The target is a bacterial DUF5069 domain-containing protein.

Target sequence: MSMKNKGKDLTKEAPRSPHEKIGGFVIIARAIDKCRAELWGKAGEYRFDCPLDNYLFSFKGLKGADVKKFVETGASDGEIVEWVKKNGMPKTEAEIAEWSKTIAVNNYSSEPDSKSWLEGENRRLGLQKDGTLFDMLDADDATCFKGGSNVCL

Starting minibinder: QPTYDEEFAFLASLVARLAKKNKNNPKKQKRLDRGMRFIFRALFKRGGKTVEELAEILEEAAR

Backbone model:
Amino acid sequence: MSMKNKGKDLTKEAPRSPHEKIGGFVIIARAIDKCRAELWGKAGEYRFDCPLDNYLFSFKGLKGADVKKFVETGASDGEIVEWVKKNGMPKTEAEIAEWSKTIAVNNYSSEPDSKSWLEGENRRLGLQKDGTLFDMLDADDATCFKGGSNVCL
Amino acid sequence: QPTYDEEFAFLASLVARLAKKNKNNPKKQKRLDRGMRFIFRALFKRGGKTVEELAEILEEAAR
């Protein structure tokens, strides 16, 4: 195994925030961390190609399996992002920025049952009632690794 | 994408209905809360379960 881009041990710390951008894409930094951890055998409870990752893959018309094959080559973050940009459905930089903005601010404001569910999780985590899905995920990750190991089972 | 939003909306609606039906049963509310956390983590962190499997977990928690 190439150790150049092995990534994080996700049994001990959370993947990067879904907010973190590479090449204008939210989610992708987190997805790369999970993908590398799976290939390394250190993903713990995290899995690559989950529904969150598929917001990105569906936007780009990609298959998670093909992304994983490219990550497996030992590609850097930048190389992976360039591959994602070149493959699948073409998107302009403006379309990527708008997609990232839209999904990052999503709090299900127009979907009452989804909104109610997120509000409940936000309350449990001490977050603002109308907080976003991404902020809830960051807070839940922080809760899960409070003692240096994942306690959210 | 509409598919992932539809799956989440379906599960969120199911959770809302089960929680309302059982609002006066603290044991079922606790099981539903654990099930709800498992489901959101499955959808947004993990994976490996279908929408149907996640719905069954919720139904069982309310049974």

Every structure and every change in binding described here comes from computation, and none has been measured.

We begin with R37->Q, in the binder's second helix, and computed binding goes down. The arginine lies against target R124 despite their shared positive charge, while the glutamine variant cannot be placed reliably on the target. That contact may be worth more than the charges suggest. The starting sequence remains our working design.

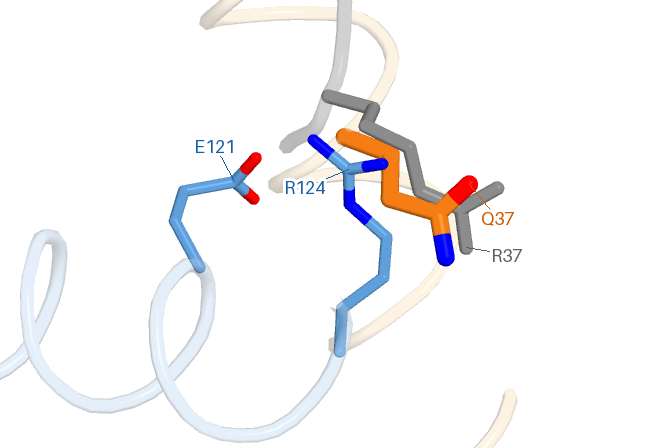
R37->Q beside target E121 and R124, with the old side chain in gray, the new one in orange and target residues in blue. The close-ups each come from a single predicted structure, whose polar contacts are dashed; the text counts only contacts that most of the models share.

Next is Y4->P, in the first helix, and the modelled interface improves greatly. The tyrosine touches only target Y55, whereas proline nestles against P51, N54 and Y55. Its compact ring probably fits this helical patch better, and proline is generally comfortable near the start of a helix. This variant becomes the working design.

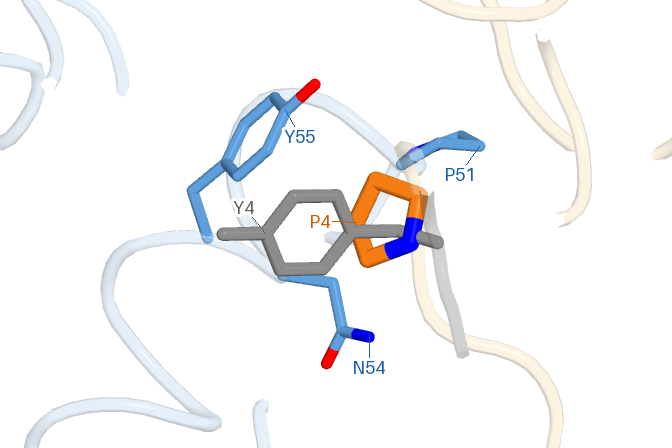
Y4->P with target P51, N54 and Y55.

With I39->V, in the second helix, the design is predicted to bind more tightly. Neither side chain keeps a steady hold on the target, so the effect is presumably indirect. Elsewhere, binder D5 gains hydrogen bonds to target N106 and Y108, and binder A16 meets D113 as binder V15 leaves W117. We carry the valine forward alongside the proline.

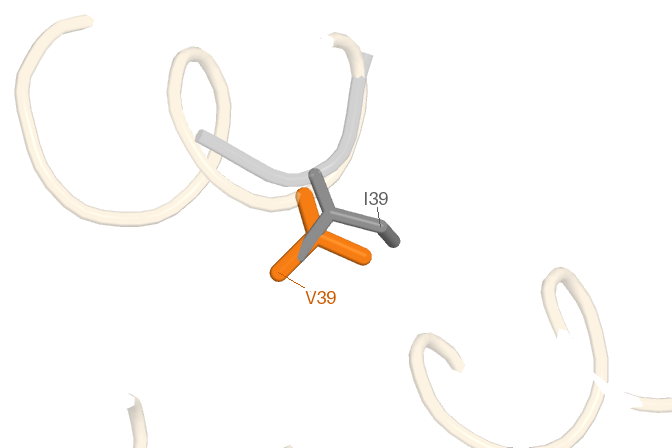
I39->V, with no target residue near enough to be shown.

The first-helix mutation A12->L comes out behind in the prediction. Alanine sits against target D113 and S114; leucine keeps S114 but trades D113 for W117, and binder A16 loses D113 too. The larger side chain may hold this stretch of helix away from the target, and alanine stays.

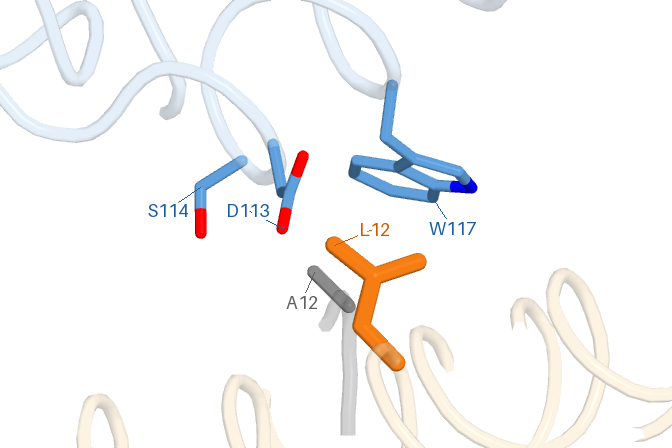
A12->L among target D113, S114 and W117.

In the round with L43->E, in the second helix, computed binding drops sharply. Leucine rests on target P51, and its backbone forms a hydrogen bond with that of target L52. The glutamate variant yields no dependable arrangement to inspect, but a charge is likely to be costly on such a nonpolar patch. We keep leucine.

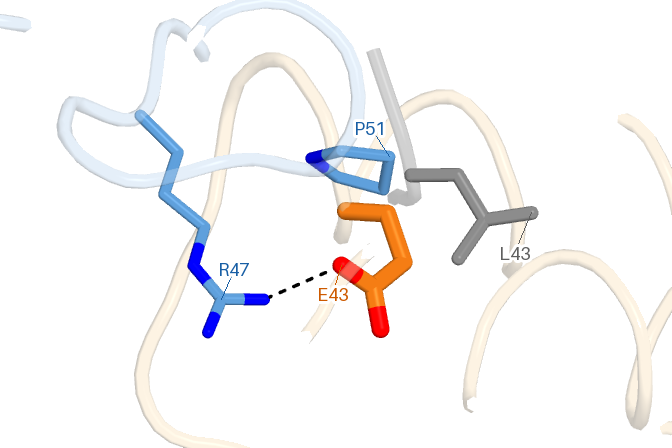
L43->E near target R47 and P51.

G47->Q changes the loop after the second helix, and the modelled interface deteriorates badly. Glycine only grazes target C50 and P51. With glutamine the whole binder shifts, the new residue brushes target E38 and Y46, and binder P4 and D5 lose contacts with Y55. The loop probably needs glycine's small size or backbone freedom, and the mutation is dropped.

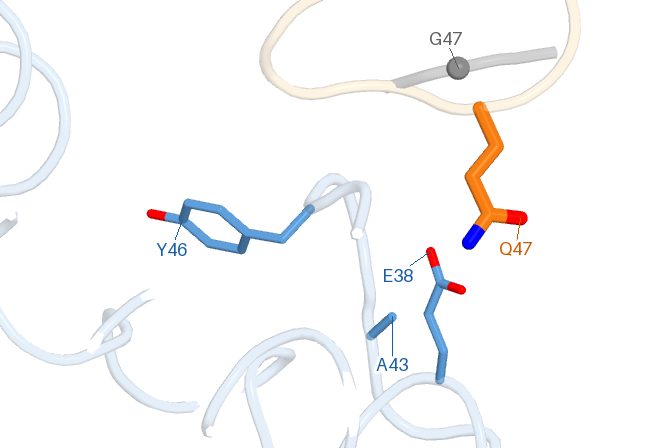
G47->Q with target E38, A43 and Y46, the old binder overlaid on the new pose.

After K45->W, near the end of the second helix, the design is far less likely to bind, by the model. Lysine runs along target Y46 and L137, forms salt bridges with D140 and D141, and makes a backbone hydrogen bond to R47. Tryptophan keeps Y46 and the backbone bond, reaches C144 and hydrogen bonds to D140, but loses L137 and both salt bridges. Its rigid bulk may fit poorly here, and lysine stays.

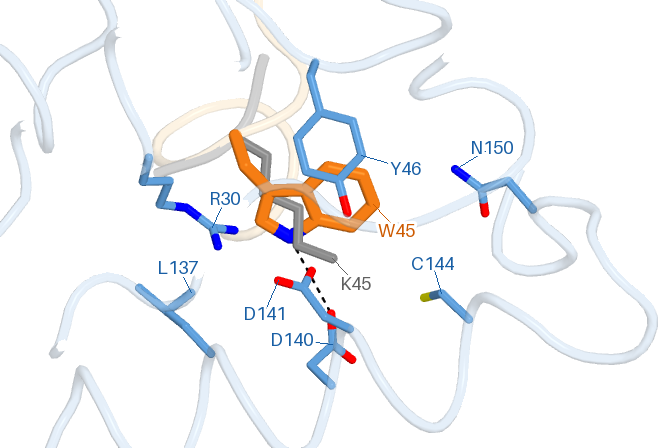
K45->W among target Y46, L137, D140, D141 and C144.

At the same position, K45->L is predicted to bind more weakly than the working design. Leucine still touches target L137 and D140, but gives up Y46, the backbone bond to R47 and the salt bridges. A shorter, branched chain seems unable to follow lysine's path, and we set it aside.

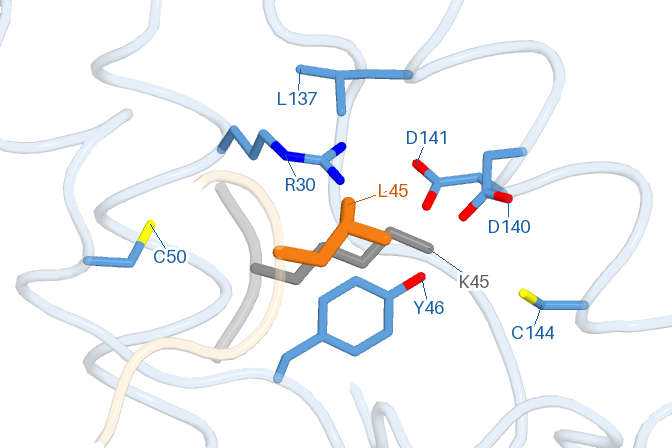
K45->L with target Y46, L137, D140 and D141.

Computed binding also goes down with M36->F, earlier in the second helix. Both side chains lean on target W117, so the local contacts do not explain the loss, although binder D5 sheds its hydrogen bonds to target N106 and Y108. A stiff ring may be harder to accommodate beside the tryptophan. Methionine remains.

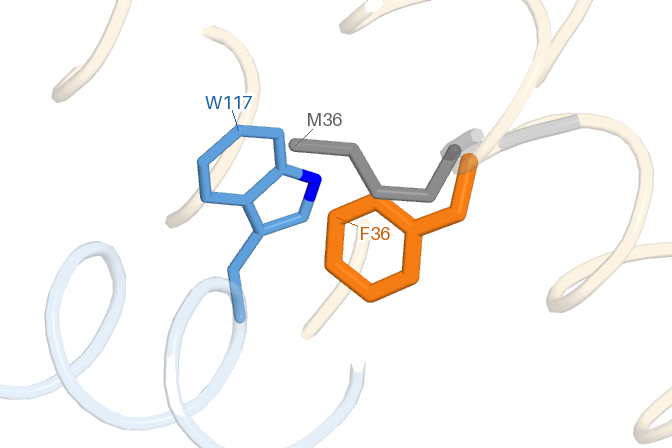
M36->F next to target W117.

Returning to position 37, R37->Y leaves predicted binding about where it was. In the working design, the arginine has a salt bridge to target E121 as well as its contact with R124. Tyrosine preserves that contact while removing both the bridge and the repulsion between like charges. Those changes may offset one another, with packing against R124 mattering more than charge. The working design is unchanged.

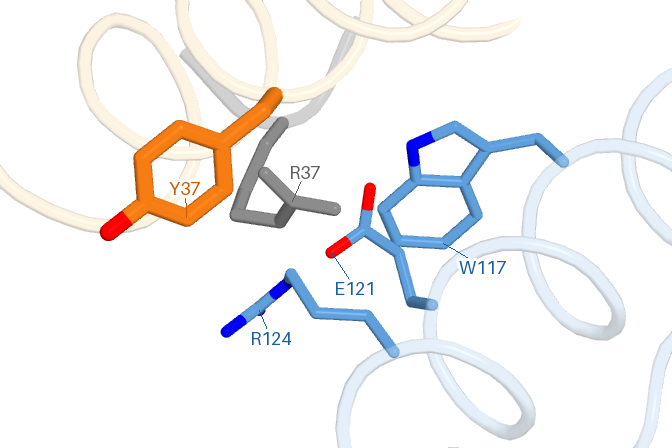
R37->Y alongside target W117, E121 and R124.

F8->Y adds just a hydroxyl group in the first helix, and it comes out far behind in the prediction. Either ring contacts target Y108, S114 and W117, so these partners alone do not account for the gap. One plausible cost is burying a polar group without a hydrogen bond; binder F40 also moves off target L133 and onto E121. We retain phenylalanine.

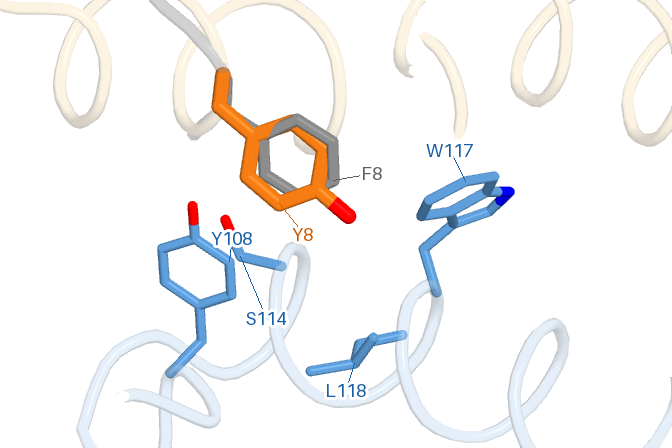
F8->Y among target Y108, S114, W117 and L118.

With K45->M, computed binding holds roughly steady. Methionine keeps lysine's contact with target Y46 and the backbone bond to R47, while losing L137 and the salt bridges to D140 and D141. The charge therefore looks dispensable, and what the two residues share is a long, flexible, unbranched chain. With no clear gain, lysine stays.

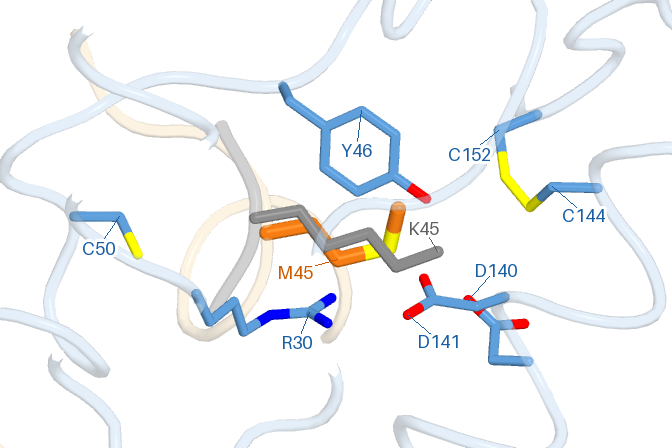
K45->M beside target Y46, D140 and D141.

The variant carrying K45->F is predicted to bind much more weakly, and is not kept. Like methionine, phenylalanine retains target Y46 and the backbone bond to R47 and forfeits the salt bridges, so those contacts cannot explain the difference. Taken with tryptophan and leucine, it suggests that this site is sensitive to shape and resists rings and branches.

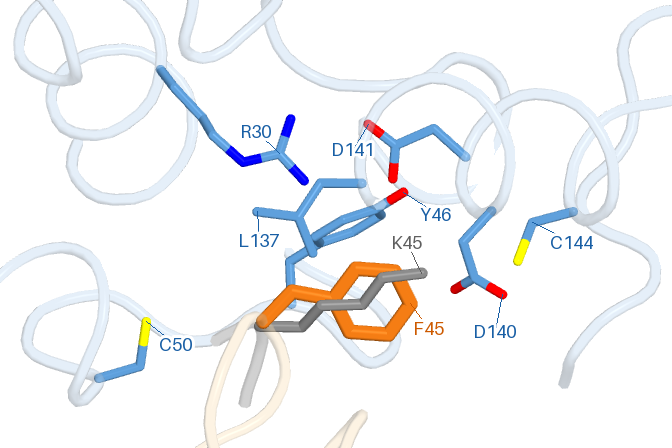
K45->F with target Y46, L137, D140 and D141.

M36->S comes out about level in the prediction. Serine still touches target W117, and binder L11 and A12 now reach that ring as well. Since phenylalanine fared worse, this position appears to tolerate a smaller side chain more readily than a bulkier one. We continue with methionine.

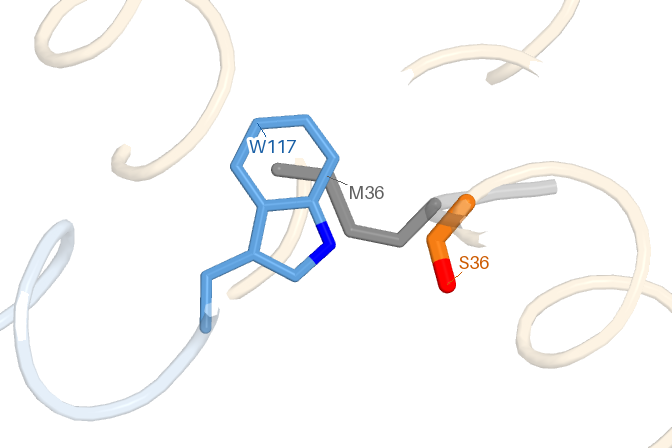
M36->S beside target W117.

For F8->V, the model finds binding about as likely as before. Of phenylalanine's target partners, valine keeps Y108 and lets go of S114 and W117. Binder A12 and V39 pick up W117, which may compensate. Set against the tyrosine result, this suggests that nonpolar character matters more here than an aromatic ring. Phenylalanine stays in place.

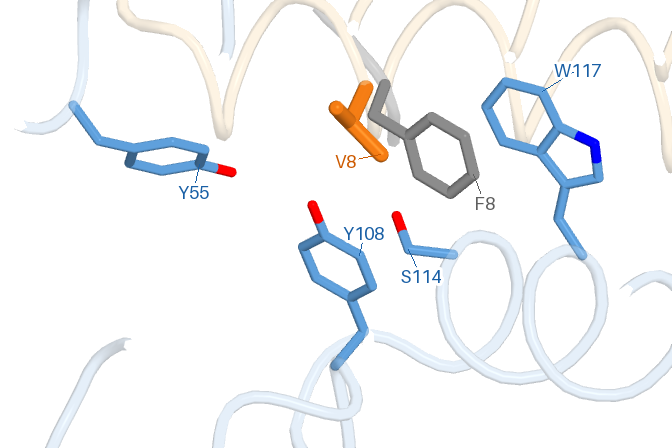
F8->V near target Y55, Y108, S114 and W117.

R46->G sits at the end of the second helix, and computed binding goes up. Arginine lies against target E45, whereas glycine merely skims E45, Y46, R47 and C50. Further away, binder P4 gains target N54 and binder L11 and A12 gain W117, while binder D5 loses its bonds to N106 and Y108. Similar shifts accompany variants that do no better, so they are not a sufficient explanation. Glycine may simply let the helix end more comfortably beside the target's loop. We adopt it.

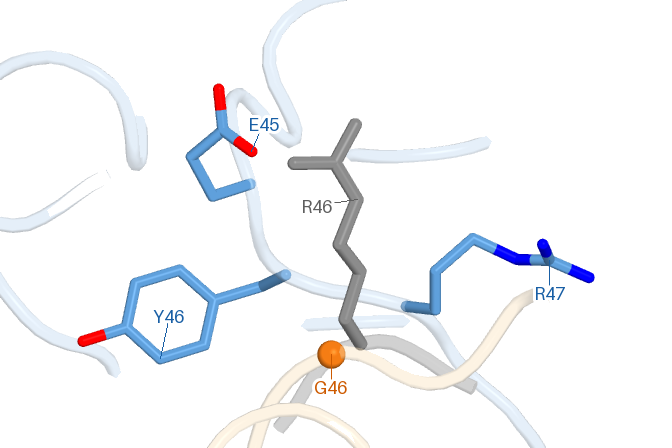
R46->G with target E45, Y46 and R47.

The best design of the series is thus Y4->P/I39->V/R46->G. Its interface is modelled with confidence, and it is predicted to bind far more tightly than the starting design.

Final sequence: QPTPDEEFAFLASLVARLAKKNKNNPKKQKRLDRGMRFVFRALFKGGGKTVEELAEILEEAAR

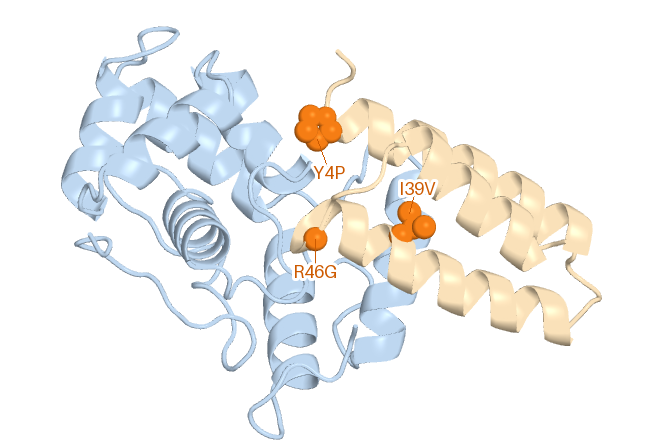
The final complex, with the target in pale blue, the binder in pale orange and the side chains that differ from the start as orange spheres.

So what does this target want from a binder? The predictions favor a largely nonpolar face spread over two helices. Binder F8, L11, A12, V15, M36, V39 and F40 gather around target W117. Binder F40 and F44, neither of which was varied, cover the patch around target L133, and binder L43 rests on P51. The largest gain comes from proline at position 4, against target P51, N54 and Y55, with further gains from valine at 39 and glycine at 46.

Elsewhere on the binder, the predictions favor a nonpolar residue at 8, a small one at 12, a small or flexible one at 36, and glycine at 47. Position 37 does best with a side chain that can lie against target R124, and position 45 with a long, unbranched one that reaches target Y46, charged or not. They argue against tyrosine at 8, added bulk at 12 or 36, glutamine at 37 or 47, a negative charge at 43, and leucine or, above all, aromatic rings at 45.